The target is a DUF6204 family protein from an unclassified Streptomyces.

Target sequence: MPRSSPPAVEPATGYSQQAGEGMVAHAARAQVTGRFDELEQLLRTRLLDKQHEHDLQFAAFTEDGTFTYTPTLTRFTFRCRIEADADTAVEADDLAAVEAEVMAIVYLTSEKIPFKHLRTTTTCLDDVKIKRPHPQGRRDQHHVHED

Starting minibinder: QKEYSLEELISIFEEGFKSKNFKLLDEFFEKLKDFISEDVYQALYTLIKKLMKIFEKSKKGDKFSKRNASRLLKKIVKFLELELSDDFKEAFLQ

Predicted starting complex, target first:
């Protein structure tokens, strides 16, 4: 029988050597959307010529980021997977959002793509089970009669 | 107007971030303002303010927040050294 709530055992005796510090991975999927800003003719032609490499079918949350857009050349999306070390999912989402937007700006600037109105959304991958630093709360309920 | 090397500007940025000194960060961005687009400037400034806020909020995960902040700072510094340094050099009438 699983316990209803993990006990907050602040004075963990002898368990502090557990690899709980920095072992908790808060992975997040981040999506940075924005608008192209005043595209010069040459840049517009370049983006159209390469559009098939950036089609929405290639949308993916990758470690290095994946940049997609349609031939309308109005909006773009940059998707990445961010792993952040944080105590809570909220902190991890906040850090992931900042990192994703930096990555998008770096990509856009290196490609000389003018942009505006960046918006970032994140989804924490909480379905990845976060292990407590002290795993004594496992399914070992039958050890209750140990004296 | 005093010329700053890229390394000096990065140092001002790092010191402002580490010391939570918005005045130093404002000075850094003021020097960069004429060398990057308004949208890049606003985006970076906003992101750094968000990062500082996260760093201040995460009392319990202070070590983890500092590690994440350091990783992001490193990405920004690398960006400035590689992507903007040529624009800086050309803009300084050298």
């Amino acid at each position: 029988m699983p316990r209803s709530s993990p006990p907050a055992v602040e004075p963990a005796t002898g368990y502090s050597q557990q690899a709980g510090e920095g072992m908790v991975a808060h992975a997040a999927r981040a999506q940075v959307t924005g608008r192209f800003d005043e595209l010069e003719q040459l840049l517009r032609t370049r983006l159209l010529d390469k559009q098939h490499e950036h089609d929405l079918q290639f949308a993916a949350f990758t470690e290095d980021g994946t940049f997609t857009y349609t031939p309308t050349l109005t909006r773009f999306t940059f998707r990445c997977r961010i792993e952040a070390d944080a105590d809570t999912a909220v902190e991890a989402d906040d850090l992931a959002a900042v990192e994703a937007e930096v990555m998008a700006i770096v990509y856009l600037t290196s490609e000389k793509i003018p942009f505006k109105h960046l918006r970032t959304t994140t989804t924490c991958l909480d379905d990845v089970k976060i292990k407590r630093p002290h795993p004594q709360g496992r399914r070992d309920q039958h050890h209750v009669h140990e004296d | 107007q005093k010329e700053y090397s890229l390394e000096e500007l990065i140092s001002i940025f790092e010191e402002g971030f580490k010391s939570k000194n918005f005045k130093l960060l404002d000075e850094f961005f003021e020097k960069l303002k004429d060398f990057i687009s308004e949208d890049v400037y606003q985006a970076l400034y906003t992101l750094i303010k968000k990062l500082m806020k996260i760093f201040e909020k995460s009392k319990k995960g202070d070590k983890f927040s500092k590690r994440n902040a350091s990783r992001l700072l490193k990405k920004i510094v690398k960006f400035l050294e590689l992507e903007l340094s040529d624009d800086f050099k050309e803009a300084f009438l050298q």

All structures and binding effects described here are computational predictions, not measurements.

The first design applies I54M+E83S to the starting binder, which serves as the reference until improved upon. Binder Ile54, in helix 3, rests against target Asp94 and Leu95, and binder Glu83, in helix 4, against target Ser110. The pair is predicted to leave binding about unchanged. Met54 keeps the same partners, suggesting that either hydrophobic side chain fits, while Ser83 only grazes target Thr109. Neither substitution is retained.

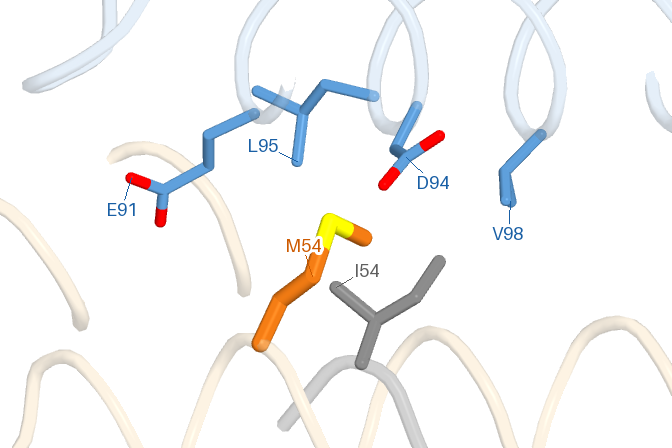
I54M beside target Glu91, Asp94, Leu95 and Val98, with the old side chain in gray, the new in orange and the target in blue. The close-ups each come from a single predicted structure, whose polar contacts are dashed; the discussion ignores those that don't recur across predictions.

F79H replaces a helix 4 ring that lies on target Val106 and Thr109. Against the reference, it is predicted to make a poorer binder. The complex cannot be modelled reliably, but the more polar histidine is probably a worse cover for this largely nonpolar patch.

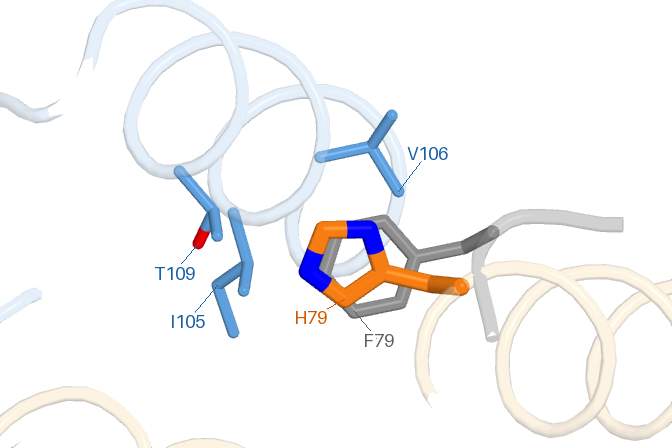
F79H with target Ile105, Val106 and Thr109.

G61E alters a binder loop glycine with no persistent target contact. The model expects binding to fall, and no dependable binding geometry emerges. The loop may need glycine's flexibility, or the added negative charge may be unwelcome near target Asp87.

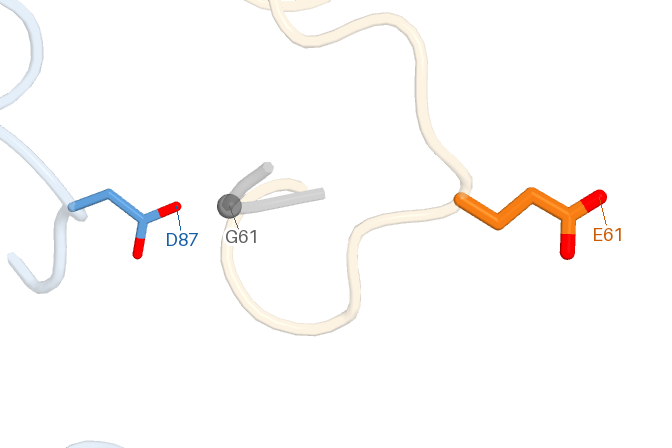
G61E, overlaid on the earlier design's pose, with target Asp87.

E14L changes a helix 1 glutamate that lies away from the target. This variant may well bind more tightly than the reference, according to the prediction, and takes its place. Leu14 makes no lasting contact either. Elsewhere, binder Lys75 meets target Met103, and binder Glu83 trades target Ser110 for a salt bridge with target Lys112. The effect appears indirect, and the contacts do not reveal its cause.

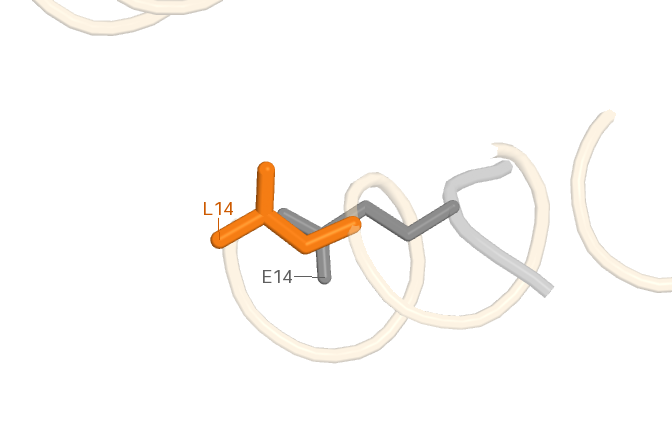
E14L, with no target residue close enough to be drawn.

In Q1N+K60R, binder Gln1 has no regular partner and loop residue Lys60 only brushes target Asp87. The design is predicted to leave binding essentially unchanged. Neither new side chain engages the target, and gains and losses elsewhere seem to cancel. The E14L design remains the reference.

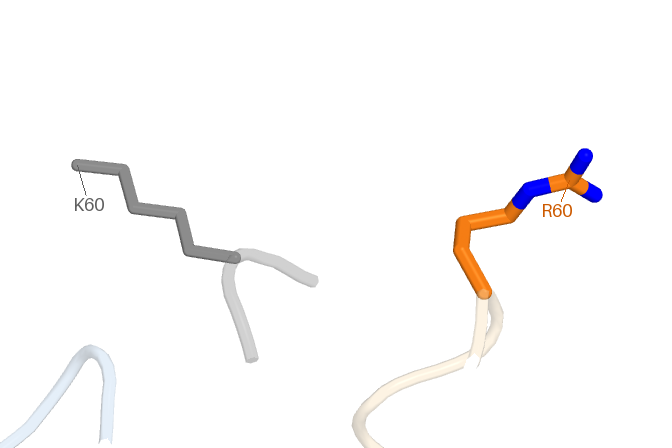
K60R, with the old binder overlaid on the new pose and no target residue near enough to show.

F64M+I76T changes binder loop residue Phe64, which sits against target Met23 and Asp85, and helix 4 residue Ile76, at the edge of target Val102. The predicted result is a poorer binder than the reference, with no reliable placement on the target. Loss of the aromatic ring or of isoleucine's nonpolar bulk could each be responsible.

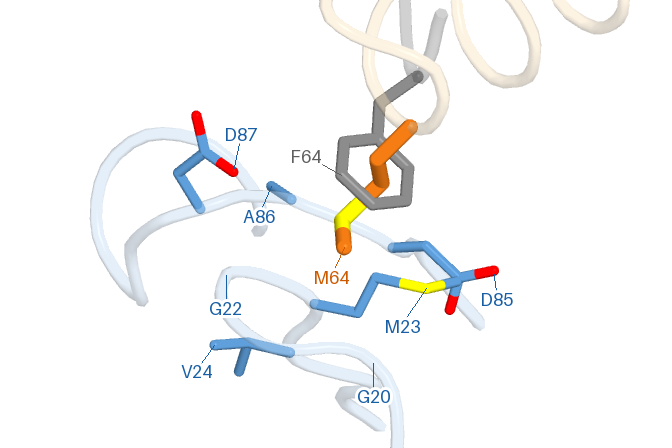
F64M among target residues including Gly22, Met23, Asp85 and Ala86.

The next design is L47A+K63P+N68A+S70Q. Binder Leu47, in helix 3, lies against target Glu101 and Val102, and loop residue Lys63 skims target Gly20. In helix 4, Asn68 hydrogen-bonds to the backbone of target Asp85 and contacts target Leu95, while Ser70 has no partner. The model expects binding to rise sharply, and the new reference carries all four substitutions.

Both alanines touch the target only lightly, and Pro63 and Gln70 make no sustained contact. However, binder Lys50 gains contact with target Val98 and a salt bridge to target Glu101, and binder Asp39 reaches target Phe115. Smaller side chains may let the helices seat better, although no single substitution can be credited.

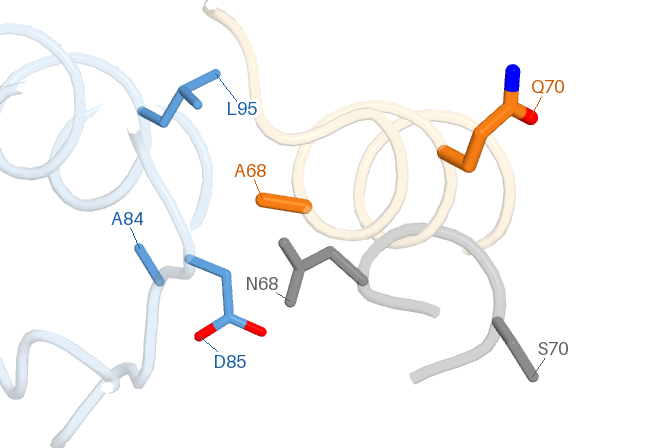
N68A and S70Q with target Ala84, Asp85 and Leu95.

P63V+L72K replaces the binder's noncontacting Pro63 and its Leu72, which nestles against target Val98, Glu99 and Val102. The variant is predicted to bind far less tightly than the reference. Its position on the target is uncertain. Burying a lysine charge against two valines is the likelier cause, though the loop change is not tested separately.

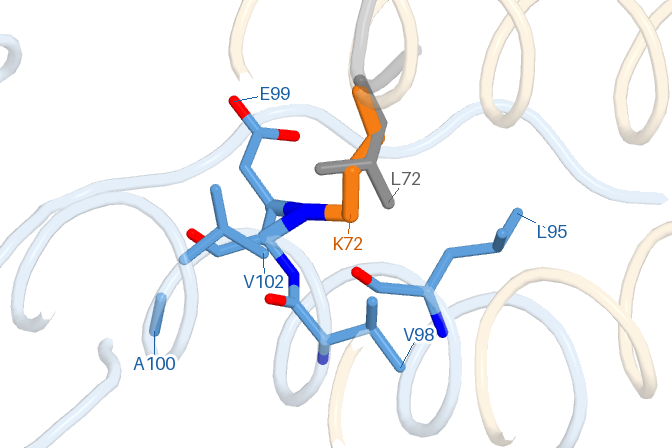
L72K with target Leu95, Val98, Glu99, Ala100 and Val102.

D39T+A47Y+R71I+K75D spans both contacting helices. Binder Asp39 rests on target Phe115, and Ala47 grazes target Val98, Glu101 and Val102. Binder Arg71 and Lys75 both form salt bridges with target Glu99, and also reach the target's Glu83 backbone and Met103, respectively. The combination is predicted to weaken binding greatly, and yields no trustworthy model of the complex. It removes both positive partners of Glu99 and puts a negative charge in place of one, which plausibly explains the loss. Tyr47 may also crowd the interface.

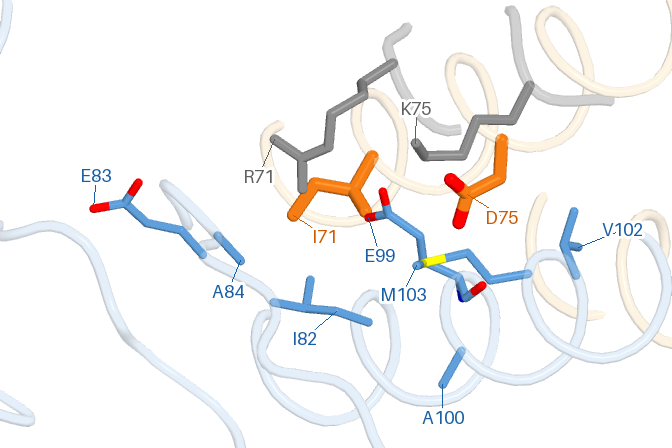
K75D and R71I, overlaid on the earlier design's pose, with target residues including Glu83, Glu99 and Met103.

D39N+P63F again changes the binder aspartate on target Phe115 and the loop proline that lacks a partner. Against the reference, it is predicted to give a better binder, and both substitutions are carried forward. Asn39 stays against Phe115 and adds a hydrogen bond to its backbone, while Phe63 lightly touches target Leu95. Binder Lys66 gains contact with target Asp85. The amide can donate a hydrogen bond where aspartate cannot, and it removes a negative charge near target Asp37. Either effect could help, but Phe63 may share the credit.

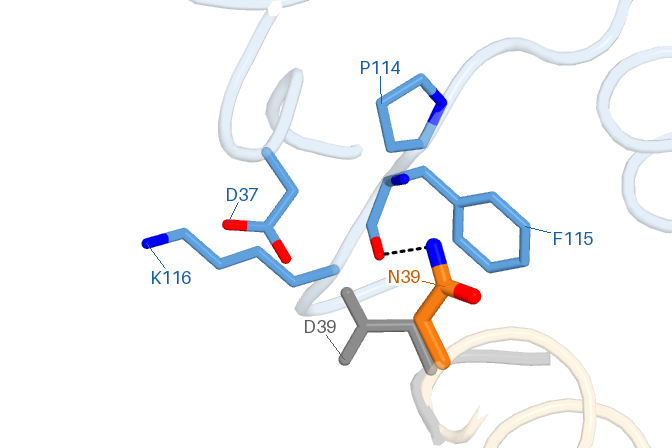
D39N with target Asp37, Pro114, Phe115 and Lys116.

In L51A+I54T+K66M+L72I, binder Leu51 contacts target Val98, Ile54 contacts target Asp94 and Leu95, and Leu72 covers target Val98, Glu99 and Val102. Binder Lys66 lies along the target's Asp85 loop, forming salt bridges with Asp87 and Glu91. The model expects binding to fall steeply. Ala51 and Thr54 keep their partners, but Met66 disengages, Ile72 retains only Val102, and the binder shifts position. Lost charge pairing and thinner hydrophobic packing probably both contribute.

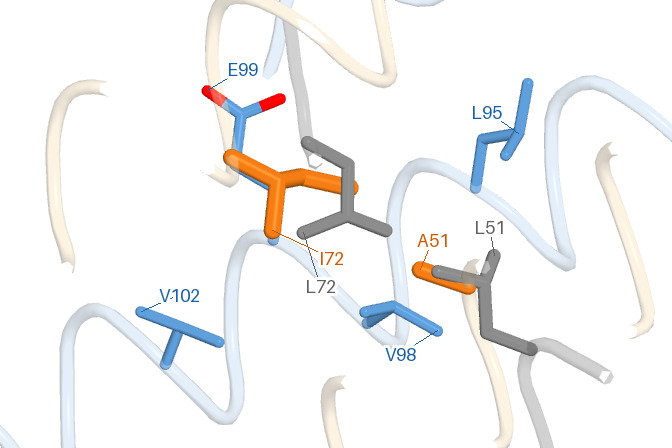
L72I and L51A with target Leu95, Val98, Glu99 and Val102.

S11N+K60R changes a helix 1 serine and a loop lysine, neither in regular contact with the target. The variant is expected to bind about as tightly as the reference and is not retained. Both new side chains stay out of the interface, consistent with the earlier tolerance of Arg60, although binder Asn39 loses its packing against target Phe115.

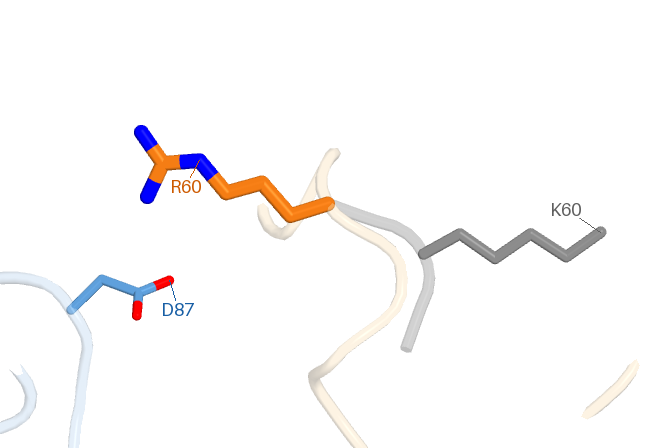
K60R and target Asp87, with the old binder overlaid on the new pose.

R67Q+R71Y replaces two helix 4 arginines. Binder Arg67 makes a backbone hydrogen bond with target Asp85, and Arg71 bonds to the target's Glu83 backbone and pairs with its Glu99. The design is predicted to weaken binding greatly. Gln67 preserves the backbone bond, but Tyr71 only brushes Glu99, and binder Lys75 also loses its salt bridge to that residue. This points to Arg71, although both substitutions remove positive charge facing an acidic surface.

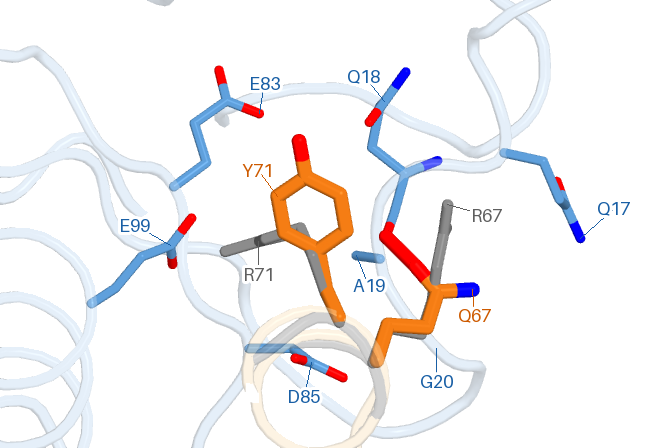
R67Q and R71Y with target residues including Glu83, Asp85 and Glu99.

N39F+K66L+R67Y+A68Q alters binder Asn39, bonded to the target Phe115 backbone, and Lys66, paired with target Asp87 and Glu91. It also replaces Arg67 and Ala68, which both make backbone hydrogen bonds with target Asp85, the alanine additionally resting on target Ala84. The prediction is a far poorer binder, without a credible bound arrangement. Lost polar interactions and crowding at position 68 are possible causes that cannot be separated.

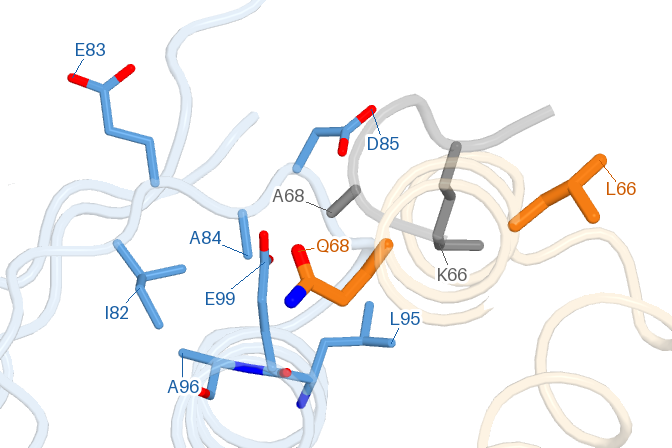
A68Q and K66L, overlaid on the earlier design's pose, with target residues including Ala84, Asp85 and Leu95.

R67P+K75E changes binder Arg67, with its backbone bond to target Asp85, and Lys75, which contacts target Met103 and pairs with target Glu99. The model expects binding to fall sharply. Pro67 touches Asp85 without the hydrogen bond, as expected of a residue lacking a backbone NH. Glu75 lies against target Val102 and Met103 but has no salt bridge, and Glu99 probably repels it.

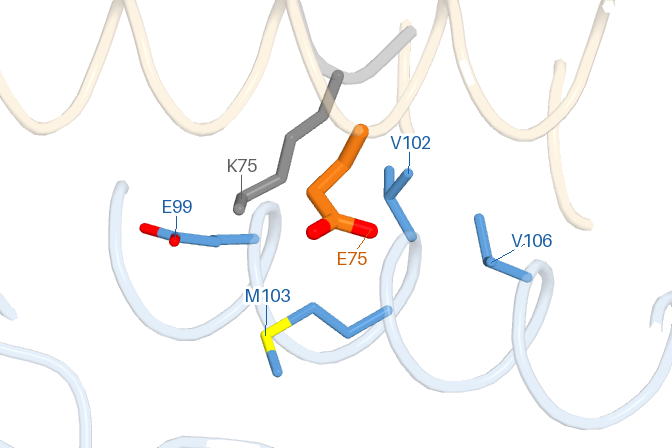
K75E with target Glu99, Val102, Met103 and Val106.

The best design overall is the one produced by D39N+P63F. It differs from the start by E14L+D39N+L47A+K63F+N68A+S70Q and is predicted to bind far better, with a confidently modelled interface.

Final sequence: QKEYSLEELISIFLEGFKSKNFKLLDEFFEKLKDFISENVYQALYTAIKKLMKIFEKSKKGDFFSKRAAQRLLKKIVKFLELELSDDFKEAFLQ

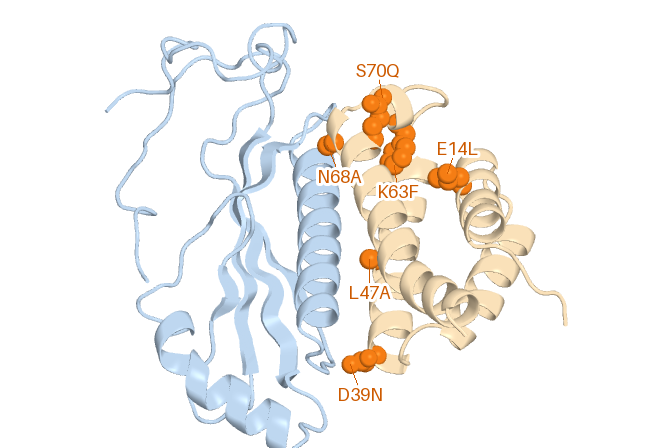
The final complex, with the target in pale blue, the binder in pale orange and side chains that differ from the start as orange spheres.

The predictions favor a binder that lays nonpolar side chains along the target helix from Leu95 to Thr109 and meets the surrounding acidic residues with positive charge. Binder Leu51, Ile54, Leu72, Ile76 and Phe79 supply the hydrophobic contact, with Phe79 preferred to histidine in a direct comparison. Binder Arg71 and Lys75 pair with target Glu99, Lys50 with target Glu101, and Lys66 with target Asp87 and Glu91.

The favored design also has alanines at binder positions 47 and 68, a backbone at 67 and 68 able to hydrogen-bond with target Asp85, and a neutral amide at 39 beside target Phe115. Leu14 helps without touching the target, and Gly61 is preferred to glutamate. The predictions argue against an acidic residue at 75, loss of positive charge at 66 or 71, proline at 67, and charged or smaller residues in the hydrophobic patch, although these inferences come from combined substitutions.